Substitutions in a minibinder against a cobalamin-binding domain

The binder covered a mostly helical surface, with adjoining loops, on a cobalamin B12-binding domain-containing protein from Actinomycetes. All structures and binding effects described here came from computation rather than measurement.

Target sequence: MKILLSGTASDSHTWNLVYLRLFLEERGHDVVALGPCVSPSLLTAACRRHSPDAVVLSSVNGHGYRDASAAVRRLRAEPGLAALPVAVGGKLGAAGRSGEAEAAGLREAGCGAVLGDGADDLEALCAFLAAVRVAA

Starting binder, 67 residues: SRPAYLAEDDWQFLQDGIAEARRRFGEVAARSIRSNLSEMIGLALSPRSLRKFVEEFLEEAEREARQ

Here is the predicted structure of the unmutated complex.
């Protein structure tokens, strides 16, 4: 499956994206990696250019809920991208705080999976992508 | 100390990669690669992914050094 992997707009961390790419490639996915500091505008342009089957966003700077919400809302507003499956994961909230309301907001905005940064979350990512493959 | 799920040769490869990063690019690079490997080990990523990360880290550090 072709997966577009991206960091979030305010997050300059890079190595979380590298190990996620390696994880996804190990499972047989074709990964287009955009790197860190990707704005919603750049994300949508890349989705149009590469036509991925799914988008995976990762953030570890504590602003992940806010940044991902902006990205998902922009994707949902773009003709041709509104149904694109999106997962987001990492250290999305400040100081590891539970972000139940923020996670619910992301799902309401159209995010298909909102995940943490643990091993169980990687398994959930695989399940999400498998469900996308079946539905396609 | 070697995590239980890693074979000795995989662990040695990672330690050698950290030492190479230190030798070629200095202590900041060594701490960076070690910190990232520690996180990936905590997620129990496969030995293949850990080895490939070391290789890509060293390749990227070499590219940066040539600029």
């Amino acid at each position: 499956m072709k997966i577009l992997l991206s960091g979030t707009a305010s997050d300059s961390h890079t190595w979380n994206l590298v190990y996620l790419r390696l994880f996804l490639e190990e499972r047989g996915h074709d990964v287009v990696a955009l790197g860190p500091c990707v704005s919603p505008s750049l994300l949508t342009a890349a989705c149009r250019r590469h036509s991925p089957d799914a988008v995976v966003l990762s953030s570890v700077n504590g602003h992940g809920y806010r940044d991902a919400s902006a990205a998902v809302r922009r994707l949902r507003a773009e003709p041709g991208l509104a149904a694109l499956p999106v997962a987001v994961g990492g250290k999305l909230g400040a100081a590891g705080r539970s972000g139940e309301a923020e996670a619910a907001g992301l799902r309401e905005a159209g995010c298909g999976a909102v995940l943490g940064d643990g091993a169980d979350d990687l398994e959930a990512l695989c399940a999400f992508l498998a469900a996308v493959r079946v539905a396609a | 100390s070697r995590p239980a799920y890693l074979a000795e040769d995989d662990w040695q490869f990672l330690q050698d990669g950290i030492a190479e990063a230190r030798r070629r690019f200095g202590e900041v690079a060594a701490r960076s690669i070690r910190s990232n490997l520690s996180e990936m080990i905590g997620l129990a990523l496969s030995p293949r992914s850990l080895r490939k990360f070391v290789e890509e880290f060293l390749e990227e550090a070499e590219r940066e050094a040539r600029q």

The target's helices contributed Trp15, Val18, Tyr19, Arg21, Leu22, Phe23, Glu26, Ala119 and Leu122 to this surface, and its loops Thr14, Lys91, Asp117 and Gly118. Each variant was made from and compared with the baseline, the best design so far.

1. Following F53R in binder helix 3, the target was predicted to be bound worse than by the starting baseline. A charged side chain replaced an aromatic one, but neither design could be placed reliably on the target, so contacts offered no explanation.

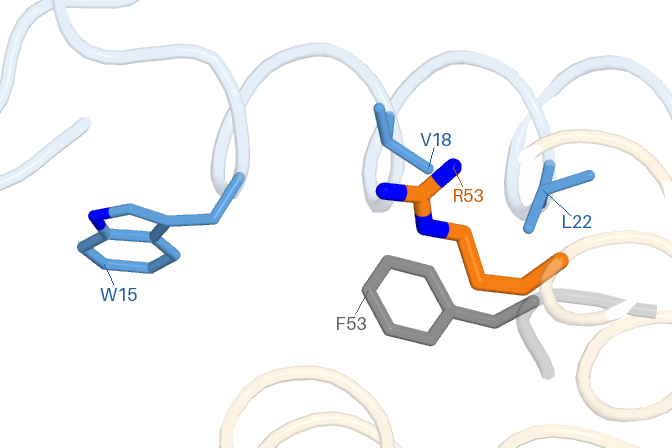
F53R with target Trp15, Val18 and Leu22; close-ups show the old side chain in gray, the new in orange and target residues in blue. Dashes in these pictures mark polar contacts in a single prediction; the discussion ignores those that don't recur across predictions.

2. The F53Y variant was expected to bind more weakly than the baseline. Its placement was also uncertain. Since tyrosine kept the ring and added only a hydroxyl, this position may have disfavored polar groups.

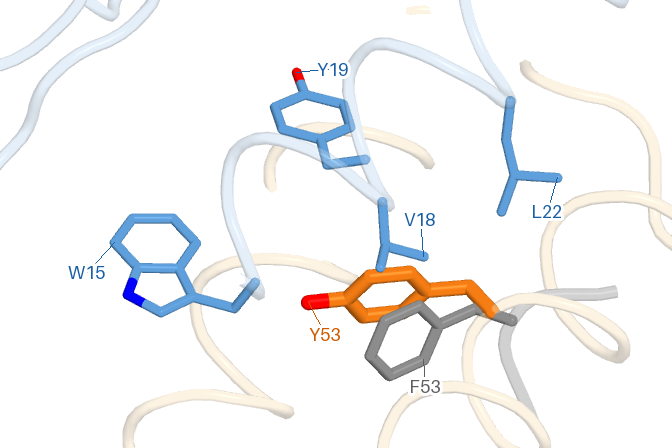
F53Y with target Trp15, Val18, Tyr19 and Leu22.

3. Carrying E39D in helix 2, the binder was modelled as binding like the baseline. The side chain became shorter but kept its charge. Neither design had a dependable binding geometry, and Glu39 stayed.

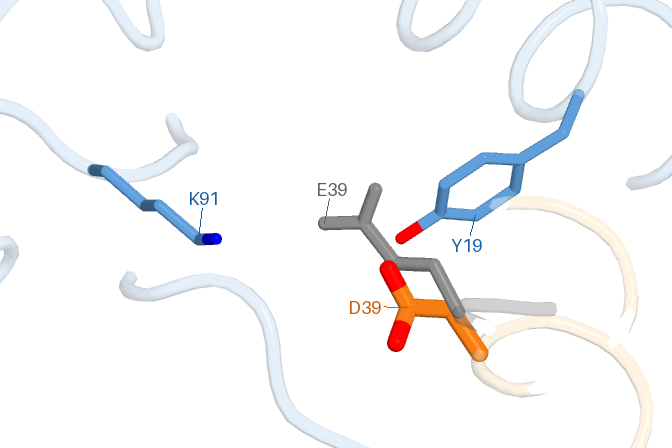
E39D with target Tyr19 and Lys91.

4. Following N36E in helix 2, predicted binding was about as good as the baseline's. This variant could be positioned, with its new glutamate against target Trp15, but that brought no clear advantage and Asn36 was retained.

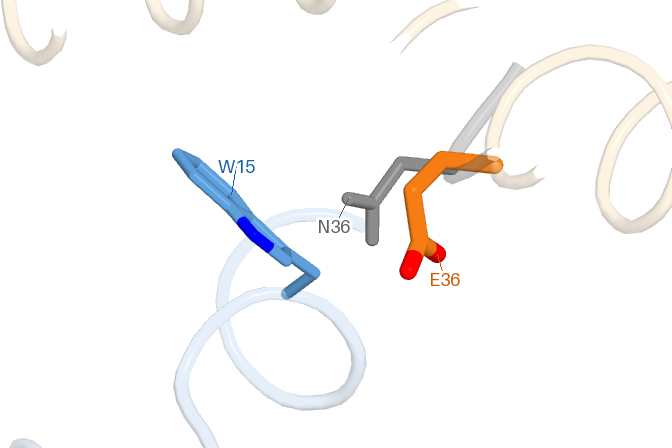
N36E with target Trp15.

5. The E64R variant was expected to bind more tightly and became the baseline. Unlike the start, it had a defined placement, with Arg64 in helix 3 grazing target Thr14 and Trp15. Reversing the charge may have helped, though such slight contacts did not explain the gain.

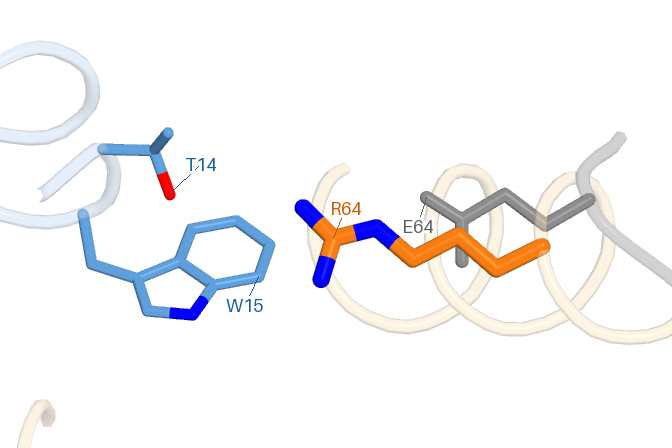
E64R with target Thr14 and Trp15.

6. Carrying E39D, now alongside Arg64, the binder was predicted to bind like the baseline. Glu39 had lain against target Tyr19 and hydrogen-bonded to it, close to the negative charge of target Asp117. Aspartate only brushed Tyr19, so reduced repulsion may have offset the lost bond. Glu39 was kept.

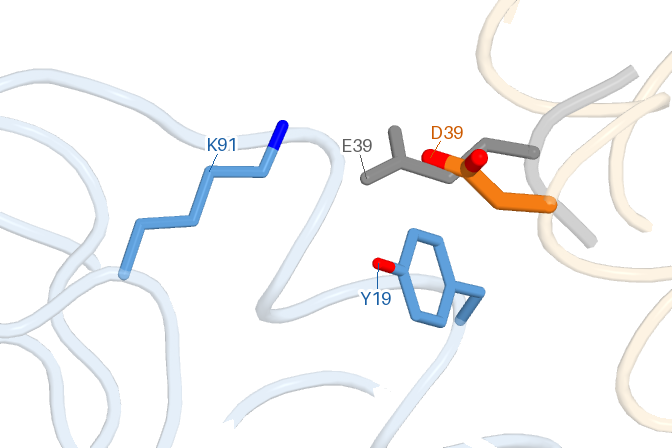
E39D with target Tyr19 and Lys91.

7. Following M40L in helix 2, computed binding was far worse than the baseline's. Met40 had rested against target Tyr19, whereas the leucine variant had no reliable placement. Both residues are hydrophobic, suggesting that the flexible, unbranched methionine fitted beside the ring in a way leucine could not.

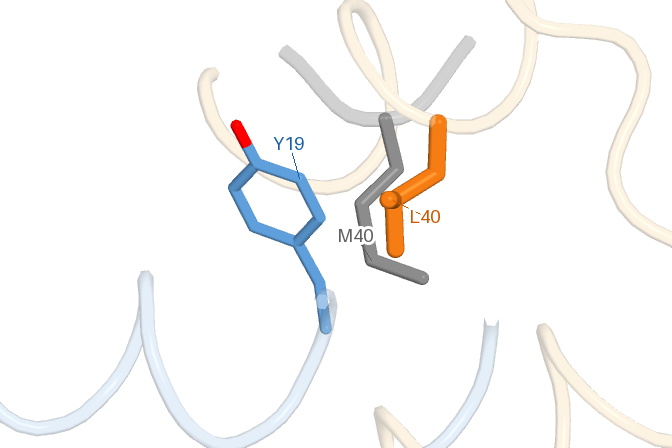
M40L with target Tyr19.

8. The S49F variant was expected to bind far more weakly than the baseline. Ser49 in helix 3 had hydrogen-bonded to target Glu26, and with phenylalanine the binding geometry became uncertain. The ring could not replace the hydroxyl as a donor and probably crowded the site.

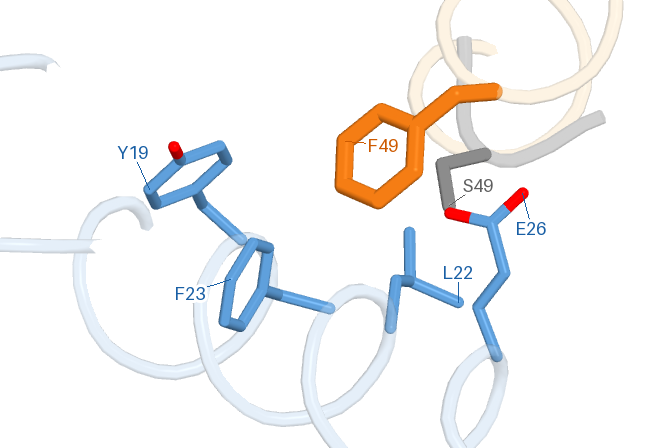
S49F with target Tyr19, Leu22, Phe23 and Glu26.

9. Carrying S32E in helix 2, the binder was predicted to bind better and became the baseline. Serine had scarcely reached target Trp15, while glutamate lay against it and formed a hydrogen bond. The longer side chain plausibly brought an acceptor within reach of the indole NH.

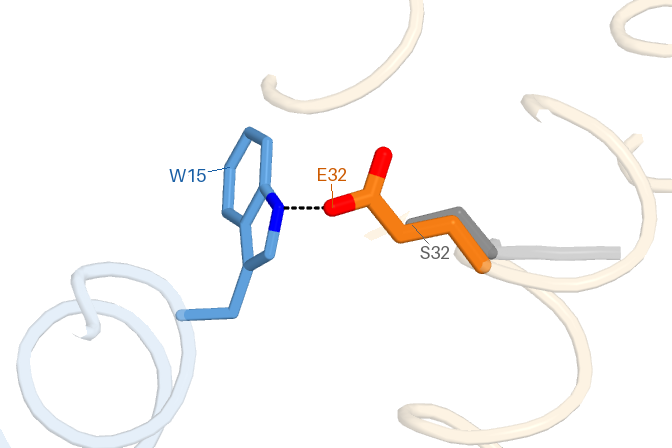
S32E with target Trp15.

10. Following E32K, the target was predicted to be bound far worse than by the baseline. Lysine still contacted target Trp15 but, unable to act as an acceptor, lost the hydrogen bond. Binder Leu43 also left target Tyr19, and binder Lys52 approached the similarly charged target Arg21. Each change could have contributed.

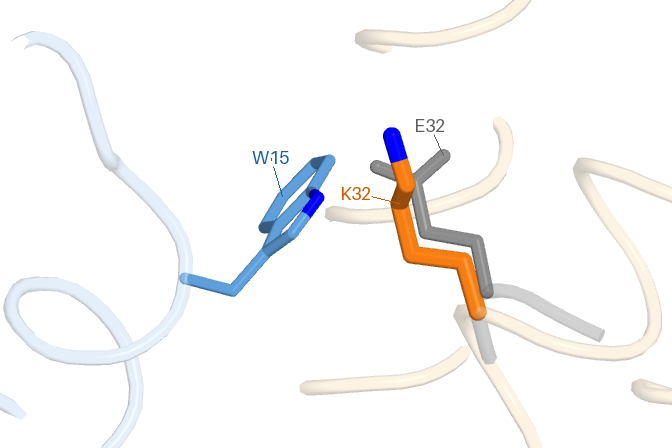
E32K with target Trp15.

11. The S49R variant was expected to bind much more weakly than the baseline. Arginine might in principle have replaced the serine's hydrogen bond to target Glu26 with a salt bridge, yet no trustworthy arrangement emerged. Together with S49F, this suggested room for only a small side chain.

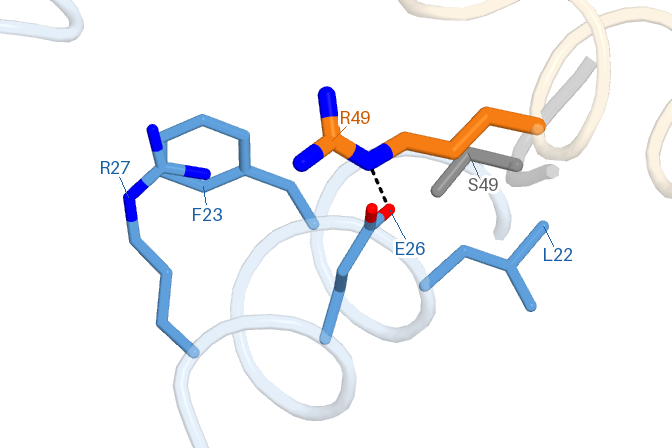
S49R with target Leu22, Phe23, Glu26 and Arg27.

12. Carrying N36Y, the binder was modelled as binding far worse than the baseline. Asparagine had contacted target Trp15, and tyrosine reached Asn16 and Tyr19 as well. Binder Leu45, Ser46 and Ser49 gained contacts with target Glu26. However, binder Glu39 lost its salt bridge to target Lys91, and binder Leu43 and Phe53 left target Gly118 and Trp15, respectively. The large ring appeared to have shifted the interface.

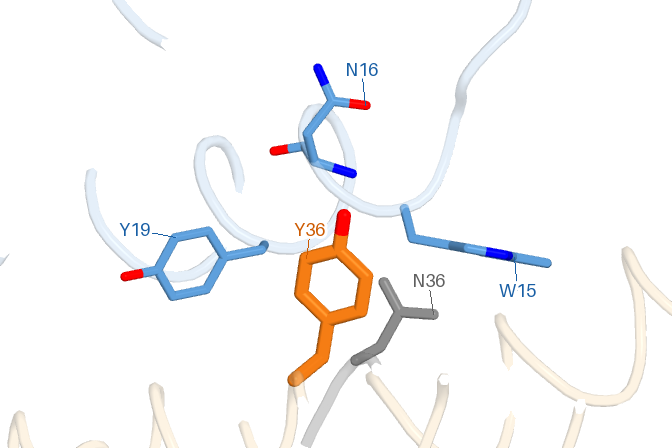
N36Y with target Trp15, Asn16 and Tyr19.

13. Following F53I, predicted binding fell far below the baseline's. Phe53 had nestled against target Trp15 and Val18, and the isoleucine variant could not be positioned with confidence. With arginine and tyrosine also disfavored earlier, this site seemed to need a flat, nonpolar ring rather than hydrophobicity alone.

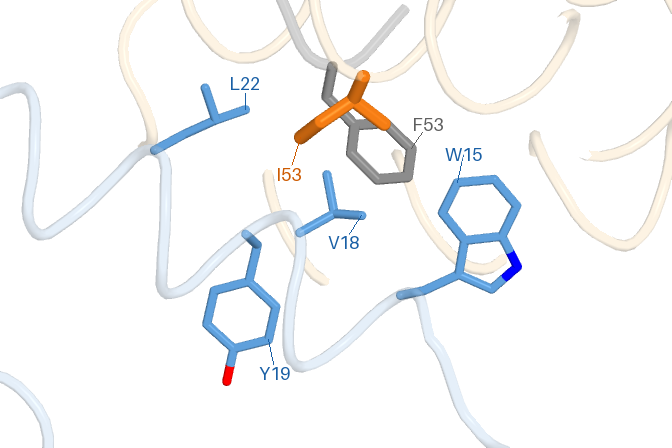
F53I with target Trp15, Val18, Tyr19 and Leu22.

14. The E39Y variant was expected to bind about as tightly as the baseline. Glutamate's hydrogen bond to target Tyr19 and salt bridge to target Lys91 gave way to packing against target Tyr19 and Asp117, plus a hydrogen bond to the Asp117 backbone. Binder Leu43 lost contact with Tyr19. Gains and losses apparently balanced, and Glu39 remained.

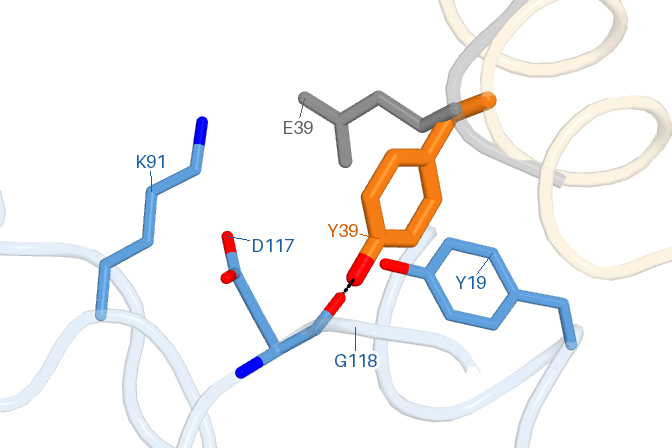
E39Y with target Tyr19, Lys91, Asp117 and Gly118.

15. Carrying N36F, the binder was computed to bind far worse than the baseline. Like tyrosine, phenylalanine extended beyond target Trp15 to Asn16 and Tyr19, and the salt bridge to target Lys91 disappeared. Binder Leu43 moved from target Tyr19 and Gly118 to Phe23, while binder Leu45 and Ser46 gained contacts with target Glu26. The similar result implicated the ring's bulk rather than the tyrosine hydroxyl.

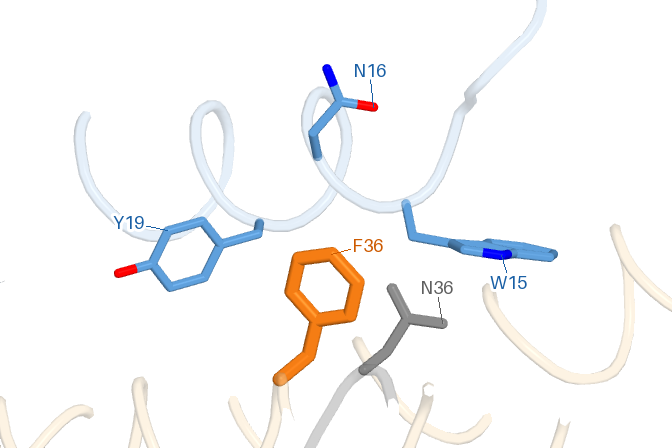
N36F with target Trp15, Asn16 and Tyr19.

16. Following N36T, the target was predicted to be bound better, and this variant became the baseline. The side chain's contact switched from target Trp15 to Tyr19, although binder Glu39 lost its hydrogen bond to Tyr19. Compact threonine, with its methyl group, may have suited this aromatic surface without displacing its neighbors as the rings had.

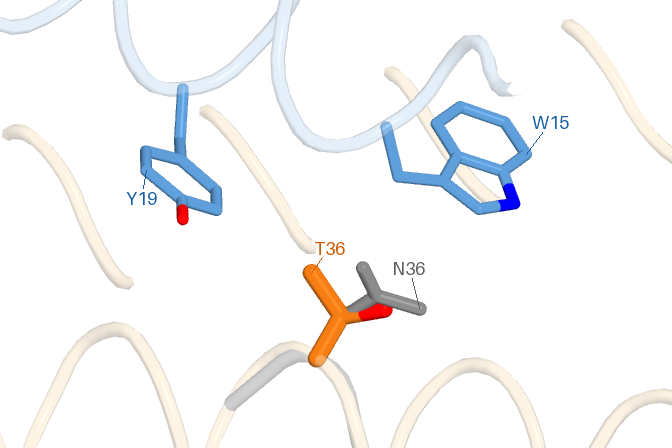
N36T with target Trp15 and Tyr19.

17. The E60I variant was expected to bind more tightly than the baseline and replaced it. Both side chains at this helix 3 position lay against target Trp15, but isoleucine probably gave the indole a better nonpolar partner. Binder Thr36 gained contact with Trp15, and binder Glu39 regained its hydrogen bond to target Tyr19. Binder Glu32 lost both its packing and its hydrogen bond with Trp15.

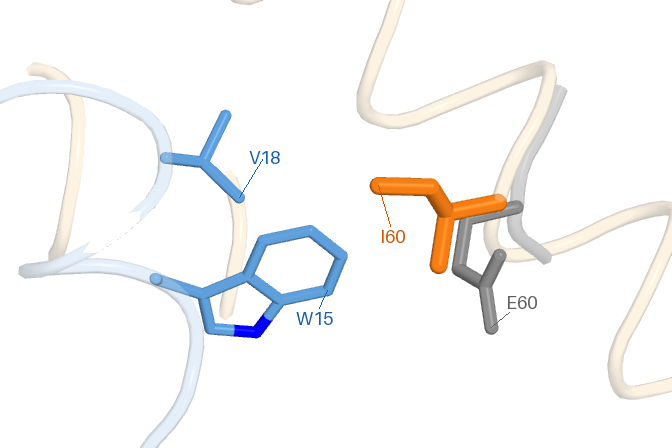
E60I with target Trp15 and Val18.

18. Carrying E56G, the binder was predicted to bind far worse than the baseline. Glu56 had formed a salt bridge with target Arg21, and without it the placement became unreliable. Glycine removed the charge and may also have loosened helix 3; this variant could not separate the two effects.

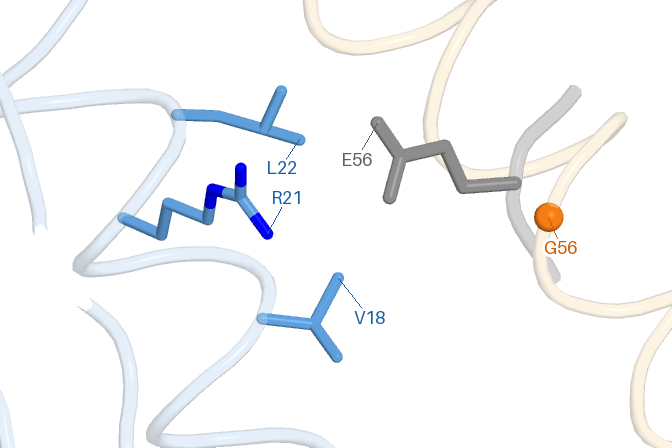
E56G with target Val18, Arg21 and Leu22.

The best design was variant 17, carrying S32E/N36T/E60I/E64R. It was predicted to bind far better than the start, with a confidently modelled interface.

Final binder: SRPAYLAEDDWQFLQDGIAEARRRFGEVAAREIRSTLSEMIGLALSPRSLRKFVEEFLEIAERRARQ

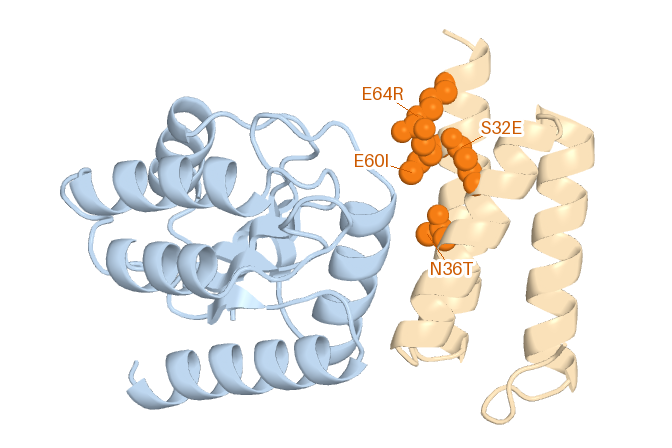
The whole final complex, with the target in pale blue, the binder in pale orange and side chains differing from the start as orange spheres.

Overall, the predictions favored closely fitted, largely nonpolar side chains around target Trp15 and Tyr19. Binder Phe53, Phe57 and Ile60 covered Trp15, with Phe53 also meeting target Val18 and Leu22. Binder Met40, Leu43 and Leu45 covered Tyr19, and a compact Thr36 touched both rings. Binder Leu43, Leu45 and Phe57 were never varied, so their roles rested on modelled contacts alone.

Around this core, the predictions favored matched polar partners: binder Ser46 and Ser49 for target Glu26, binder Glu56 for target Arg21, and binder Arg64 hydrogen-bonding to target Thr14. Binder Glu39 paired with target Tyr19 and Lys91, but aspartate or tyrosine served about as well. Glutamate was preferred at binder position 32, although its contacts did not persist in the final model. The binder changes to avoid, by these predictions, were lysine at 32, aromatic rings at 36, leucine at 40, bulky residues at 49, arginine, tyrosine or isoleucine at 53, and glycine at 56.